The target is an Rrf2 family transcriptional regulator from Candidatus Nealsonbacteria.

Target sequence: MRISKKTQYGLRAMIHIAKNGKKSLKEIAKAENISVDFLEKILKDLQSNGLLVSKKGSSGGYSLARKPEKIYAGEIVETLEGIVPVECEGCQMARICSSKNIWDDVKDSLQETLYSKTLKDLIK

Starting minibinder: GDPDLEEFERAMREMLEEAEEDDEFAILLAVFLYRAMRKALRNGNRRKFEVLRRLLERLQRALRRSR

The two are predicted to dock like this:
Amino acid sequence: MRISKKTQYGLRAMIHIAKNGKKSLKEIAKAENISVDFLEKILKDLQSNGLLVSKKGSSGGYSLARKPEKIYAGEIVETLEGIVPVECEGCQMARICSSKNIWDDVKDSLQETLYSKTLKDLIK
Amino acid sequence: GDPDLEEFERAMREMLEEAEEDDEFAILLAVFLYRAMRKALRNGNRRKFEVLRRLLERLQRALRRSR
């Protein structure tokens, strides 16, 4: 099974910061065994989407933009995967109209799954 | 049935058991299943789509129980 490394590492980074508080890029990279260059891209995406804030300087680092119980796992996954909307136009699924309702059910099920958990739930 | 699909389903059921104890893994598995289902629809593989759909439904129930 091949899971997106970006999503896996981003989720691990968010959990790390939730458990340990503000941490620098290098501290998170070392703790989670992720390359600094790859993690930097991940953390910037998370910051750009309002999940992290950063502070510059010697006491700087990344911290959560909201409390862990206010950050849903779905927000993290959607930021990193660039999903979950299914484009019904311009693909084979658009030619299978009877399949559209089934796919809407799948999408709703995934969203329910992803938004049923907060970052706080993941650190228990 | 298709022996490769049966082997895939068995492997995924083992992963679902692990997901019952690990919410982070369960979320990653849900993303994997979603992508696999999208691919199955694009390829017209209805049997694989239905197998994956049942696996995702089971995963959702497991996540609700782990609260």
């Amino acid at each position: 099974m091949r899971i997106s490394k970006k999503t896996q590492y981003g989720l691990r980074a968010m959990i790390h910061i939730a458990k340990n508080g503000k941490k620098s890029l290098k501290e998170i990279a070392k703790a989670e065994n992720i390359s600094v260059d790859f993690l930097e891209k991940i953390l910037k995406d998370l910051q750009s989407n309002g999940l992290l804030v950063s502070k510059k300087g010697s006491s700087g680092g990344y911290s959560l933009a909201r409390k862990p119980e206010k950050i849903y796992a779905g927000e993290i996954v959607e930021t990193l995967e660039g999903i979950v909307p299914v484009e019904c136009e311009g693909c084979q699924m658009a030619r299978i109209c009877s399949s559209k309702n089934i796919w809407d059910d799948v999408k709703d099920s995934l969203q329910e799954t992803l938004y049923s958990k907060t970052l706080k739930d993941l650190i228990k | 049935g298709d022996p490769d699909l049966e082997e895939f389903e068995r492997a995924m059921r083992e992963m679902l058991e692990e997901a019952e104890e690990d919410d982070e893994f369960a979320i990653l598995l849900a993303v994997f299943l979603y992508r696999a289902m999208r691919k199955a629809l694009r390829n017209g593989n209805r049997r694989k789509f239905e197998v994956l759909r049942r696996l995702l439904e089971r995963l959702q129930r497991a996540l609700r129980r782990s609260r």

All structures and binding outcomes here are computer predictions, not measurements.

## Variant 1: positions 31 and 38

How does the binder substitution pair Val31→Asn/Arg38→Phe look for binding? Very poor: predicted binding deteriorates sharply.

In the starting design, both residues lie on the binder's second helix, Val31 against the target's Val77 and Glu81, and Arg38 against its Trp103. The variant cannot be placed reliably on the target. A polar amide may be a bad match for the hydrophobic Val77, but either substitution could be responsible.

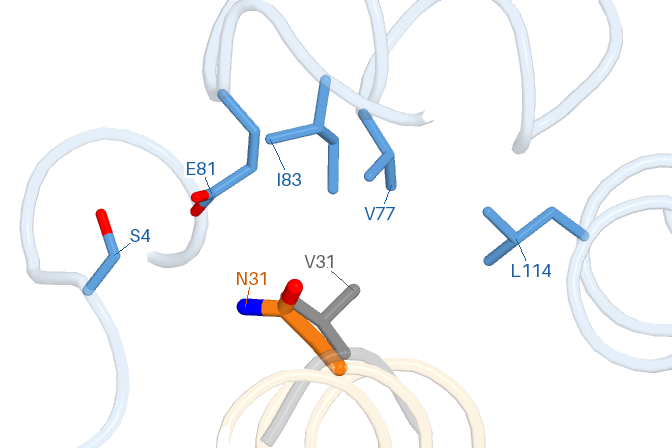
Val31→Asn, laid onto the earlier design's pose near target Val77 and Glu81, with the old side chain gray, the new one orange and target residues blue. Each close-up shows one of several predicted models, with close polar atoms joined by dashes; the text counts only contacts that most of the models share.

## Variant 2: positions 23 and 41

What is the expected effect of Asp23→Arg/Leu41→Lys? It is expected to diminish binding greatly.

On helix 2, Asp23 forms a salt bridge with target Lys117, and Leu41 rests against target Met93 and Trp103. Arginine would set like charges together, while lysine would bring a charge to a greasy patch. Both are plausible costs, though no dependable bound structure emerges to show them.

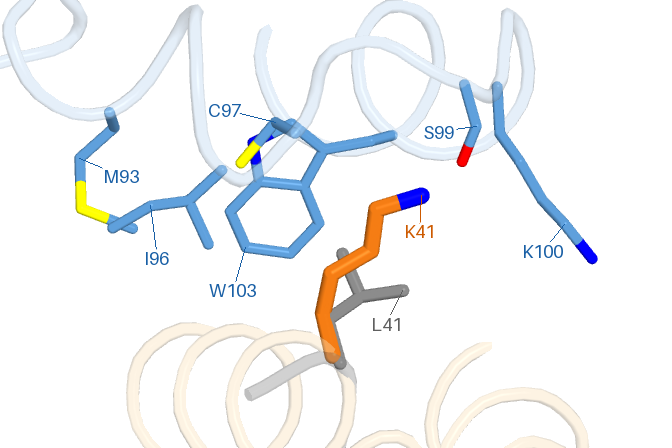
Leu41→Lys, with target Met93 and Trp103.

## Variant 3: positions 24 and 53

Is it true that Glu24→Gln/Arg53→Trp would impair recognition of the target? Yes, recognition is predicted to suffer.

Glu24, on helix 2, lies against target Leu11 and Ile15; glutamine keeps only Ile15. On helix 3, Arg53 just grazes target Ile102 and Asp105, whereas tryptophan settles against Asp105 and Val106. Elsewhere, binder Tyr34 loses its hydrogen bond to the backbone of target Val84. The added aromatic contact may not repay these losses.

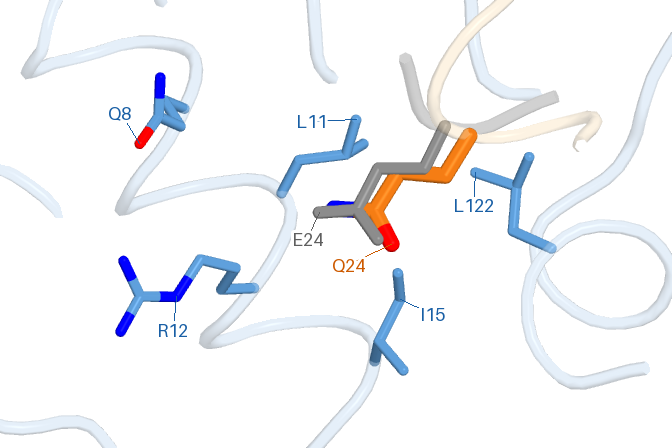
Glu24→Gln, with target Leu11, Arg12 and Ile15.

## Variant 4: positions 27 and 38

Does Ile27→Tyr/Arg38→Met outperform the working design, still the starting sequence? No, it is predicted to underperform by a wide margin.

Ile27, on helix 2, meets target Leu122, and Arg38 meets target Trp103. The variant yields no trustworthy pose. Tyrosine may be too bulky for the space isoleucine fills, although the accompanying methionine prevents a firm assignment.

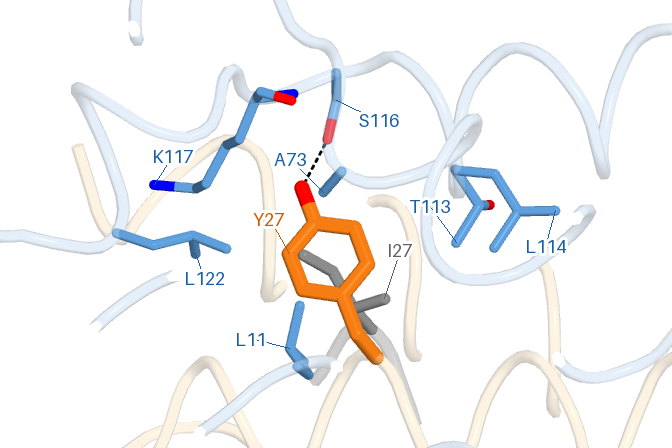
Ile27→Tyr, with target Leu11, Leu114 and Leu122.

## Variant 5: positions 30 and 43

Is the Ala30→Val/Asn43→Arg version a better binder than the working design? No, it is predicted to be a poorer one.

Both positions are on helix 2. Ala30 only brushes target Leu110, while valine reaches Leu110 and Leu114. Asn43 has a faint contact with target Gln92, and arginine finds no lasting partner. Meanwhile, binder Ile27 leaves target Leu122 and the Tyr34 hydrogen bond disappears. Extra bulk at position 30 may nudge the helix away from its other partners.

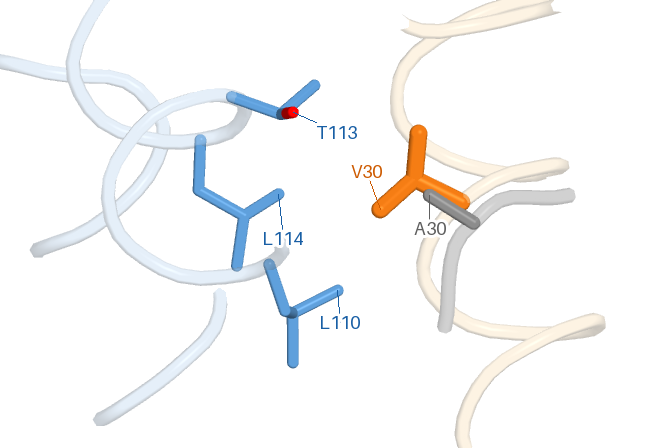
Ala30→Val, with target Leu110, Thr113 and Leu114.

## Variant 6: positions 32 and 67

How does Phe32→Tyr/Arg67→Gln look for binding? Promising: predicted binding improves, and this becomes the working design.

On helix 2, tyrosine keeps phenylalanine's contact with target Met1. At the binder's tail, Arg67 donates a hydrogen bond to the backbone of target Ser116, whereas glutamine merely skims Lys117. Removing a positive charge near that lysine could help, but the contacts themselves do not explain the gain, and neither substitution can be credited alone.

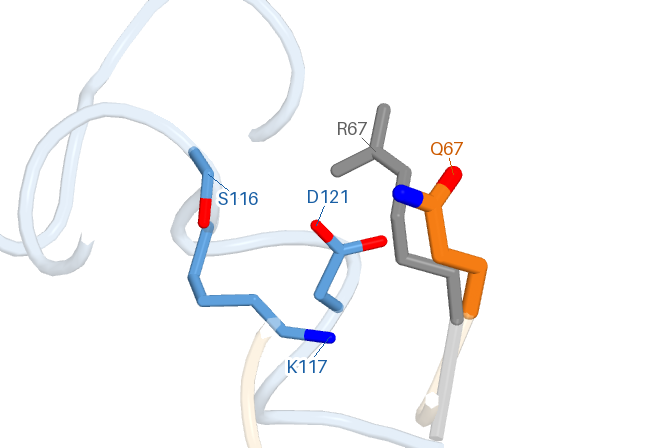
Arg67→Gln, with target Ser116, Lys117 and Asp121.

## Variant 7: positions 34 and 38

What effect should we expect from Tyr34→Phe/Arg38→Glu? It is expected to enhance binding, so both substitutions join Tyr32 and Gln67 in the working design.

Phenylalanine, on helix 2, gives up tyrosine's hydrogen bond to the target's Val84 backbone and its contact with Val86, yet stays against Trp103, Val106, Lys107 and Leu110. This suggests that the ring matters more than the hydroxyl. Glu38 also lets go of Val86 but keeps Trp103, and its negative charge may suit the nearby target lysines. Which substitution drives the gain is unresolved.

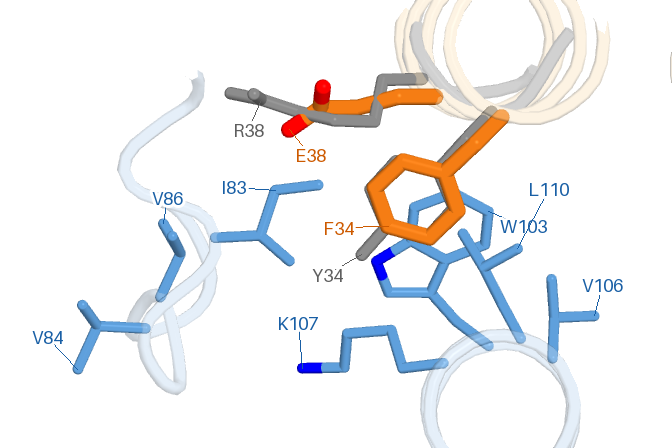
Tyr34→Phe/Arg38→Glu, with target Val84, Trp103, Val106, Lys107 and Leu110.

## Variant 8: positions 41 and 56

Is it true that Leu41→Met/Leu56→Phe would impair recognition? Yes, the prediction is for weaker recognition.

Leu41 now touches target Trp103, and methionine extends to Met93 and Cys97 as well. On helix 3, Leu56 hardly reaches target Val106, while phenylalanine presses against Ser109 and Leu110. However, binder Gln60 loses its contact with target Thr113 and its hydrogen bond to the Leu110 backbone. The larger ring may displace this neighbor one turn along the helix.

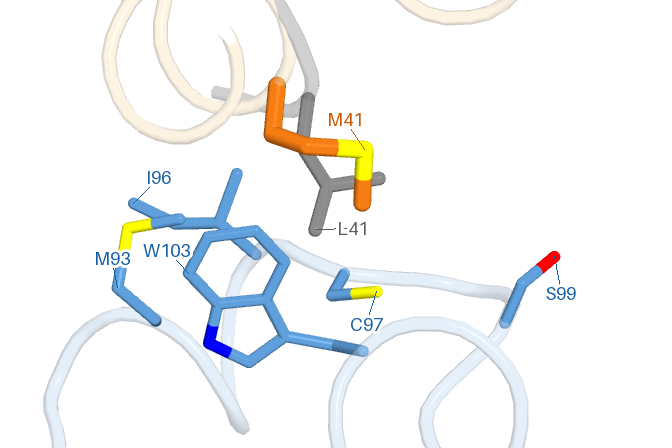
Leu41→Met, with target Met93, Cys97 and Trp103.

## Variant 9: positions 31 and 35

Does Val31→Ala/Arg35→Gln outperform the working design? No, its predicted binding falls far short.

Alanine is too short to preserve valine's fit against target Val77 and Glu81, and scarcely reaches Val77. One turn along helix 2, Arg35 forms a salt bridge with Glu81 and a hydrogen bond to its backbone. Glutamine still hydrogen-bonds to Glu81 but cannot pair charges. Weakening both holds on the same patch probably accounts for the drop.

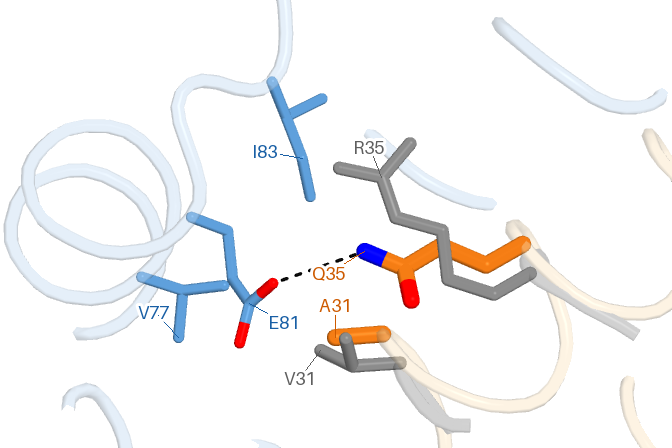
Val31→Ala/Arg35→Gln, with target Val77, Glu81 and Ile83.

## Variant 10: positions 12 and 24

Is Met12→Leu/Glu24→Tyr a better binder than the working design? No, it comes out poorer in the prediction.

Position 12, on helix 1, has no persistent target contact with either side chain. Tyr24 keeps glutamate's contact with target Ile15 and adds Leu11, but binder Leu28 loses both Leu11 and Thr7. The ring seems to take over a neighbor's partner, though an effect of Leu12 on the binder's own fold remains possible.

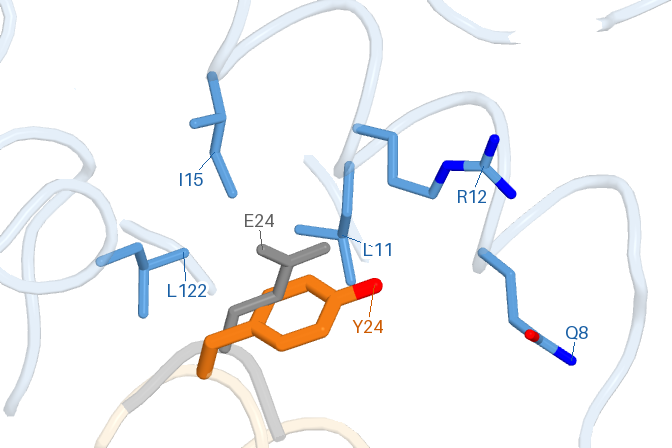
Glu24→Tyr, with target Gln8, Leu11 and Ile15.

## Variant 11: positions 31 and 37

How does Val31→Tyr/Met37→Ala look for binding? Very poor, with a steep decline in predicted binding.

Tyrosine retains valine's target partners, Val77 and Glu81, but binder Arg35 loses its hydrogen bond to the Glu81 backbone. Further along helix 2, Met37 lies across target Trp103 and Val106; alanine leaves only a glancing contact with Trp103. Crowding at one site and a hollow at the other could both contribute.

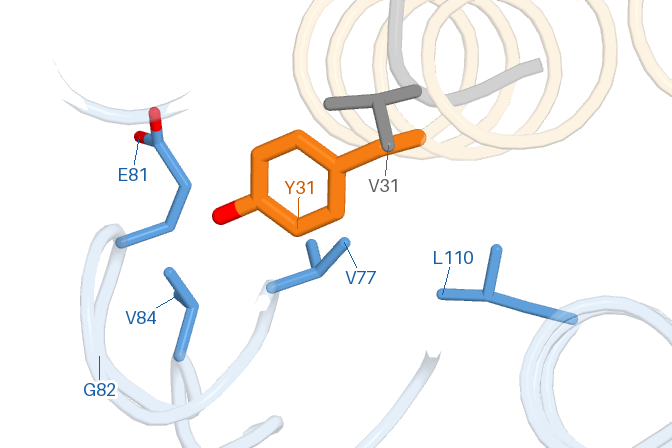
Val31→Tyr, with target Val77, Glu81 and Val84.

## Variant 12: positions 28 and 49

What is the expected effect of Leu28→Met/Phe49→Tyr? Binding is expected to diminish considerably.

Leu28, on helix 2, nestles among target Ile3, Thr7, Gln8 and Leu11. Methionine shifts toward Met1, abandoning Thr7 and Leu11. On helix 3, Phe49 meets target Ile102 and Trp103, and tyrosine trades Trp103 for Val106. Binder Met37 loses Trp103 too. These changes are chemically mild, so the two hydrophobic sites may depend on exact shape, though the cost cannot be divided between them.

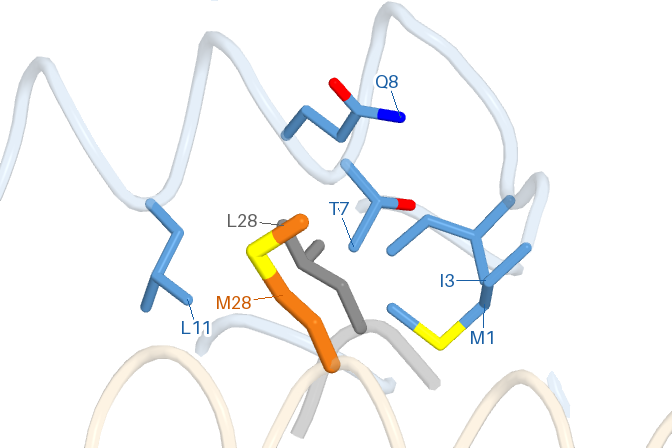
Leu28→Met, with target Met1, Ile3, Thr7, Gln8 and Leu11.

## Variant 13: positions 21 and 37

Is it true that Glu21→Gln/Met37→Gln would impair recognition? Yes, and the predicted impairment is severe.

Position 21, on helix 1, stays clear of the target either way. Gln37 is about as long as methionine, yet it loses target Trp103 and only grazes Val106, while binder Phe49 also slips off Trp103. Taken with the alanine variant, this suggests that position 37 needs hydrophobic character as well as reach.

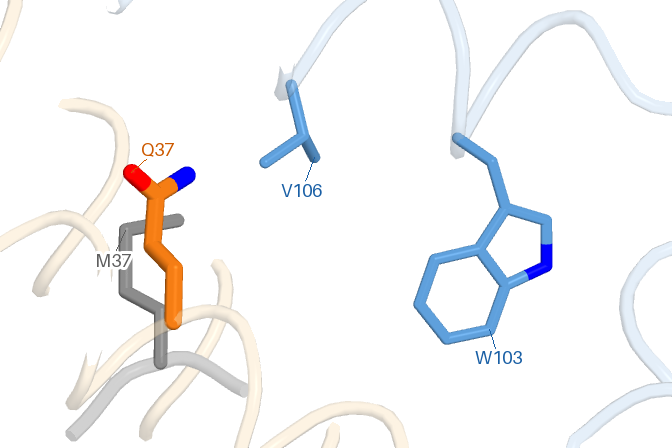
Met37→Gln, with target Trp103 and Val106.

## Variant 14: positions 24 and 35

Does Glu24→Asp/Arg35→Met outperform the working design? No, it underperforms in predicted binding.

The shorter aspartate still touches target Ile15. Methionine lies against target Glu81 but offers neither arginine's salt bridge nor its hydrogen bond to the backbone. With other contacts unchanged, the lost polar pairing is the likelier cause, in keeping with the glutamine variant at position 35.

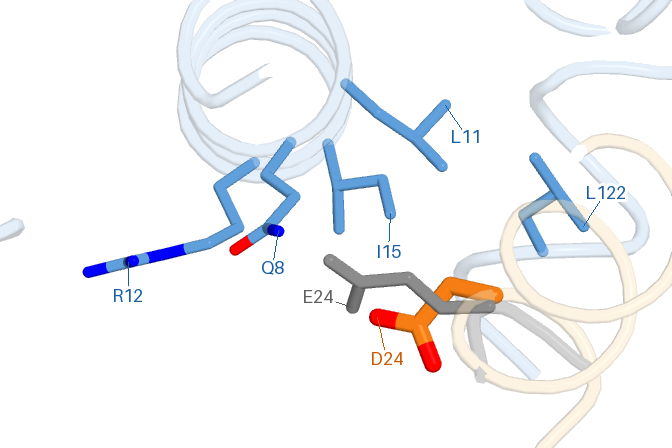
Glu24→Asp, with target Leu11, Arg12 and Ile15.

## Variant 15: positions 27 and 65

Is Ile27→Lys/Arg65→Lys a better binder than the working design? No, it is predicted to be far poorer.

No credible bound arrangement is found. Arg65, on helix 3, has no regular target partner, and lysine preserves its charge. Suspicion therefore falls on position 27, where isoleucine sits against target Leu114 and Leu122. A charge would be costly to bury there, especially near target Lys117.

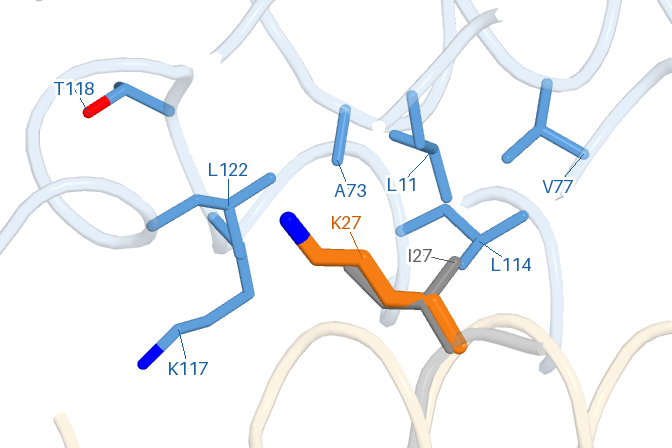
Ile27→Lys, laid onto the earlier design's pose near target Leu114, Lys117 and Leu122.

## Variant 16: positions 22 and 63

How does Asp22→Glu/Leu63→Met look for binding? Poor: predicted binding deteriorates.

Loop position 22 makes no steady contact before or after. On helix 3, methionine keeps leucine's contact with target Thr113 and its backbone hydrogen bond to Lys117, and now leans on Lys117 too. However, binder Gln60 and Arg64 lose hydrogen bonds to target Leu110 and Thr113, respectively. A small shift of the helix may outweigh the added contact.

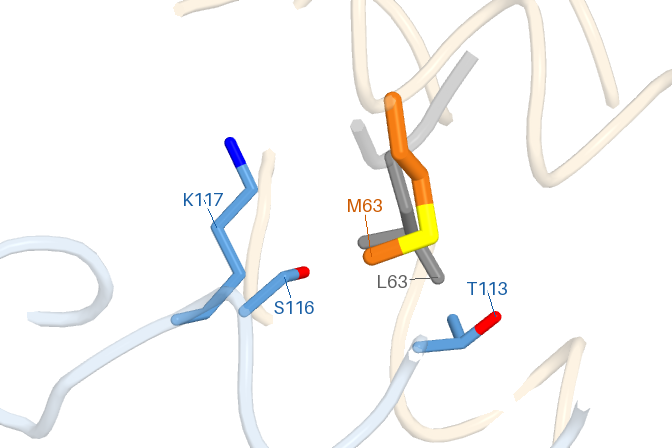
Leu63→Met, with target Thr113, Ser116 and Lys117.

## What the target wants

The best design overall is variant 7, which carries Phe32→Tyr/Tyr34→Phe/Arg38→Glu/Arg67→Gln. It is predicted to bind better than the start, with a confidently modeled interface.

Final sequence: GDPDLEEFERAMREMLEEAEEDDEFAILLAVYLFRAMEKALRNGNRRKFEVLRRLLERLQRALRRSQ

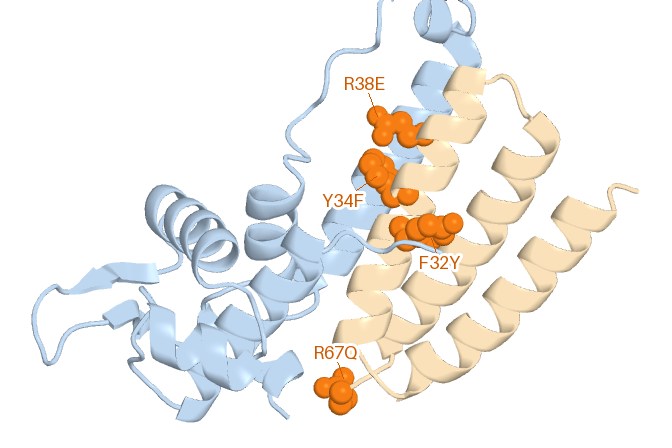
The final complex, with the target pale blue, the binder pale orange and side chains that differ from the start shown as orange spheres.

The predictions favor closely fitted hydrophobic side chains along binder helix 2, although paired substitutions make each single-position preference an inference. Ile27 suits target Leu114 and Leu122, Leu28 suits the patch around Ile3 and Leu11, and a compact, branched Val31 suits Val77. Binder Phe34, Met37, Leu41 and Phe49 gather around target Trp103, with Phe34 and Met37 also covering Val106. Tyr32 lies against target Met1 and Arg2.

Around this core, the predictions favor matched polar partners: binder Arg35 with target Glu81, Asp23 with Lys117, and Arg64 with Glu112. Binder Gln60 hydrogen-bonds to target Ser109 and Leu110, while Leu63 and Ser66 do so to Lys117. Glutamate fares best at binder positions 24 and 38, and glutamine serves at the tail.

The predictions disfavor polar or charged side chains at binder positions 27, 31, 37 and 41, alanine at 31 or 37, and the loss of arginine at 35. They also warn against adding bulk simply to gain contact: larger side chains at 24, 30 and 56 each touch more of the target, but in variants that lose contacts elsewhere and are predicted to bind less well.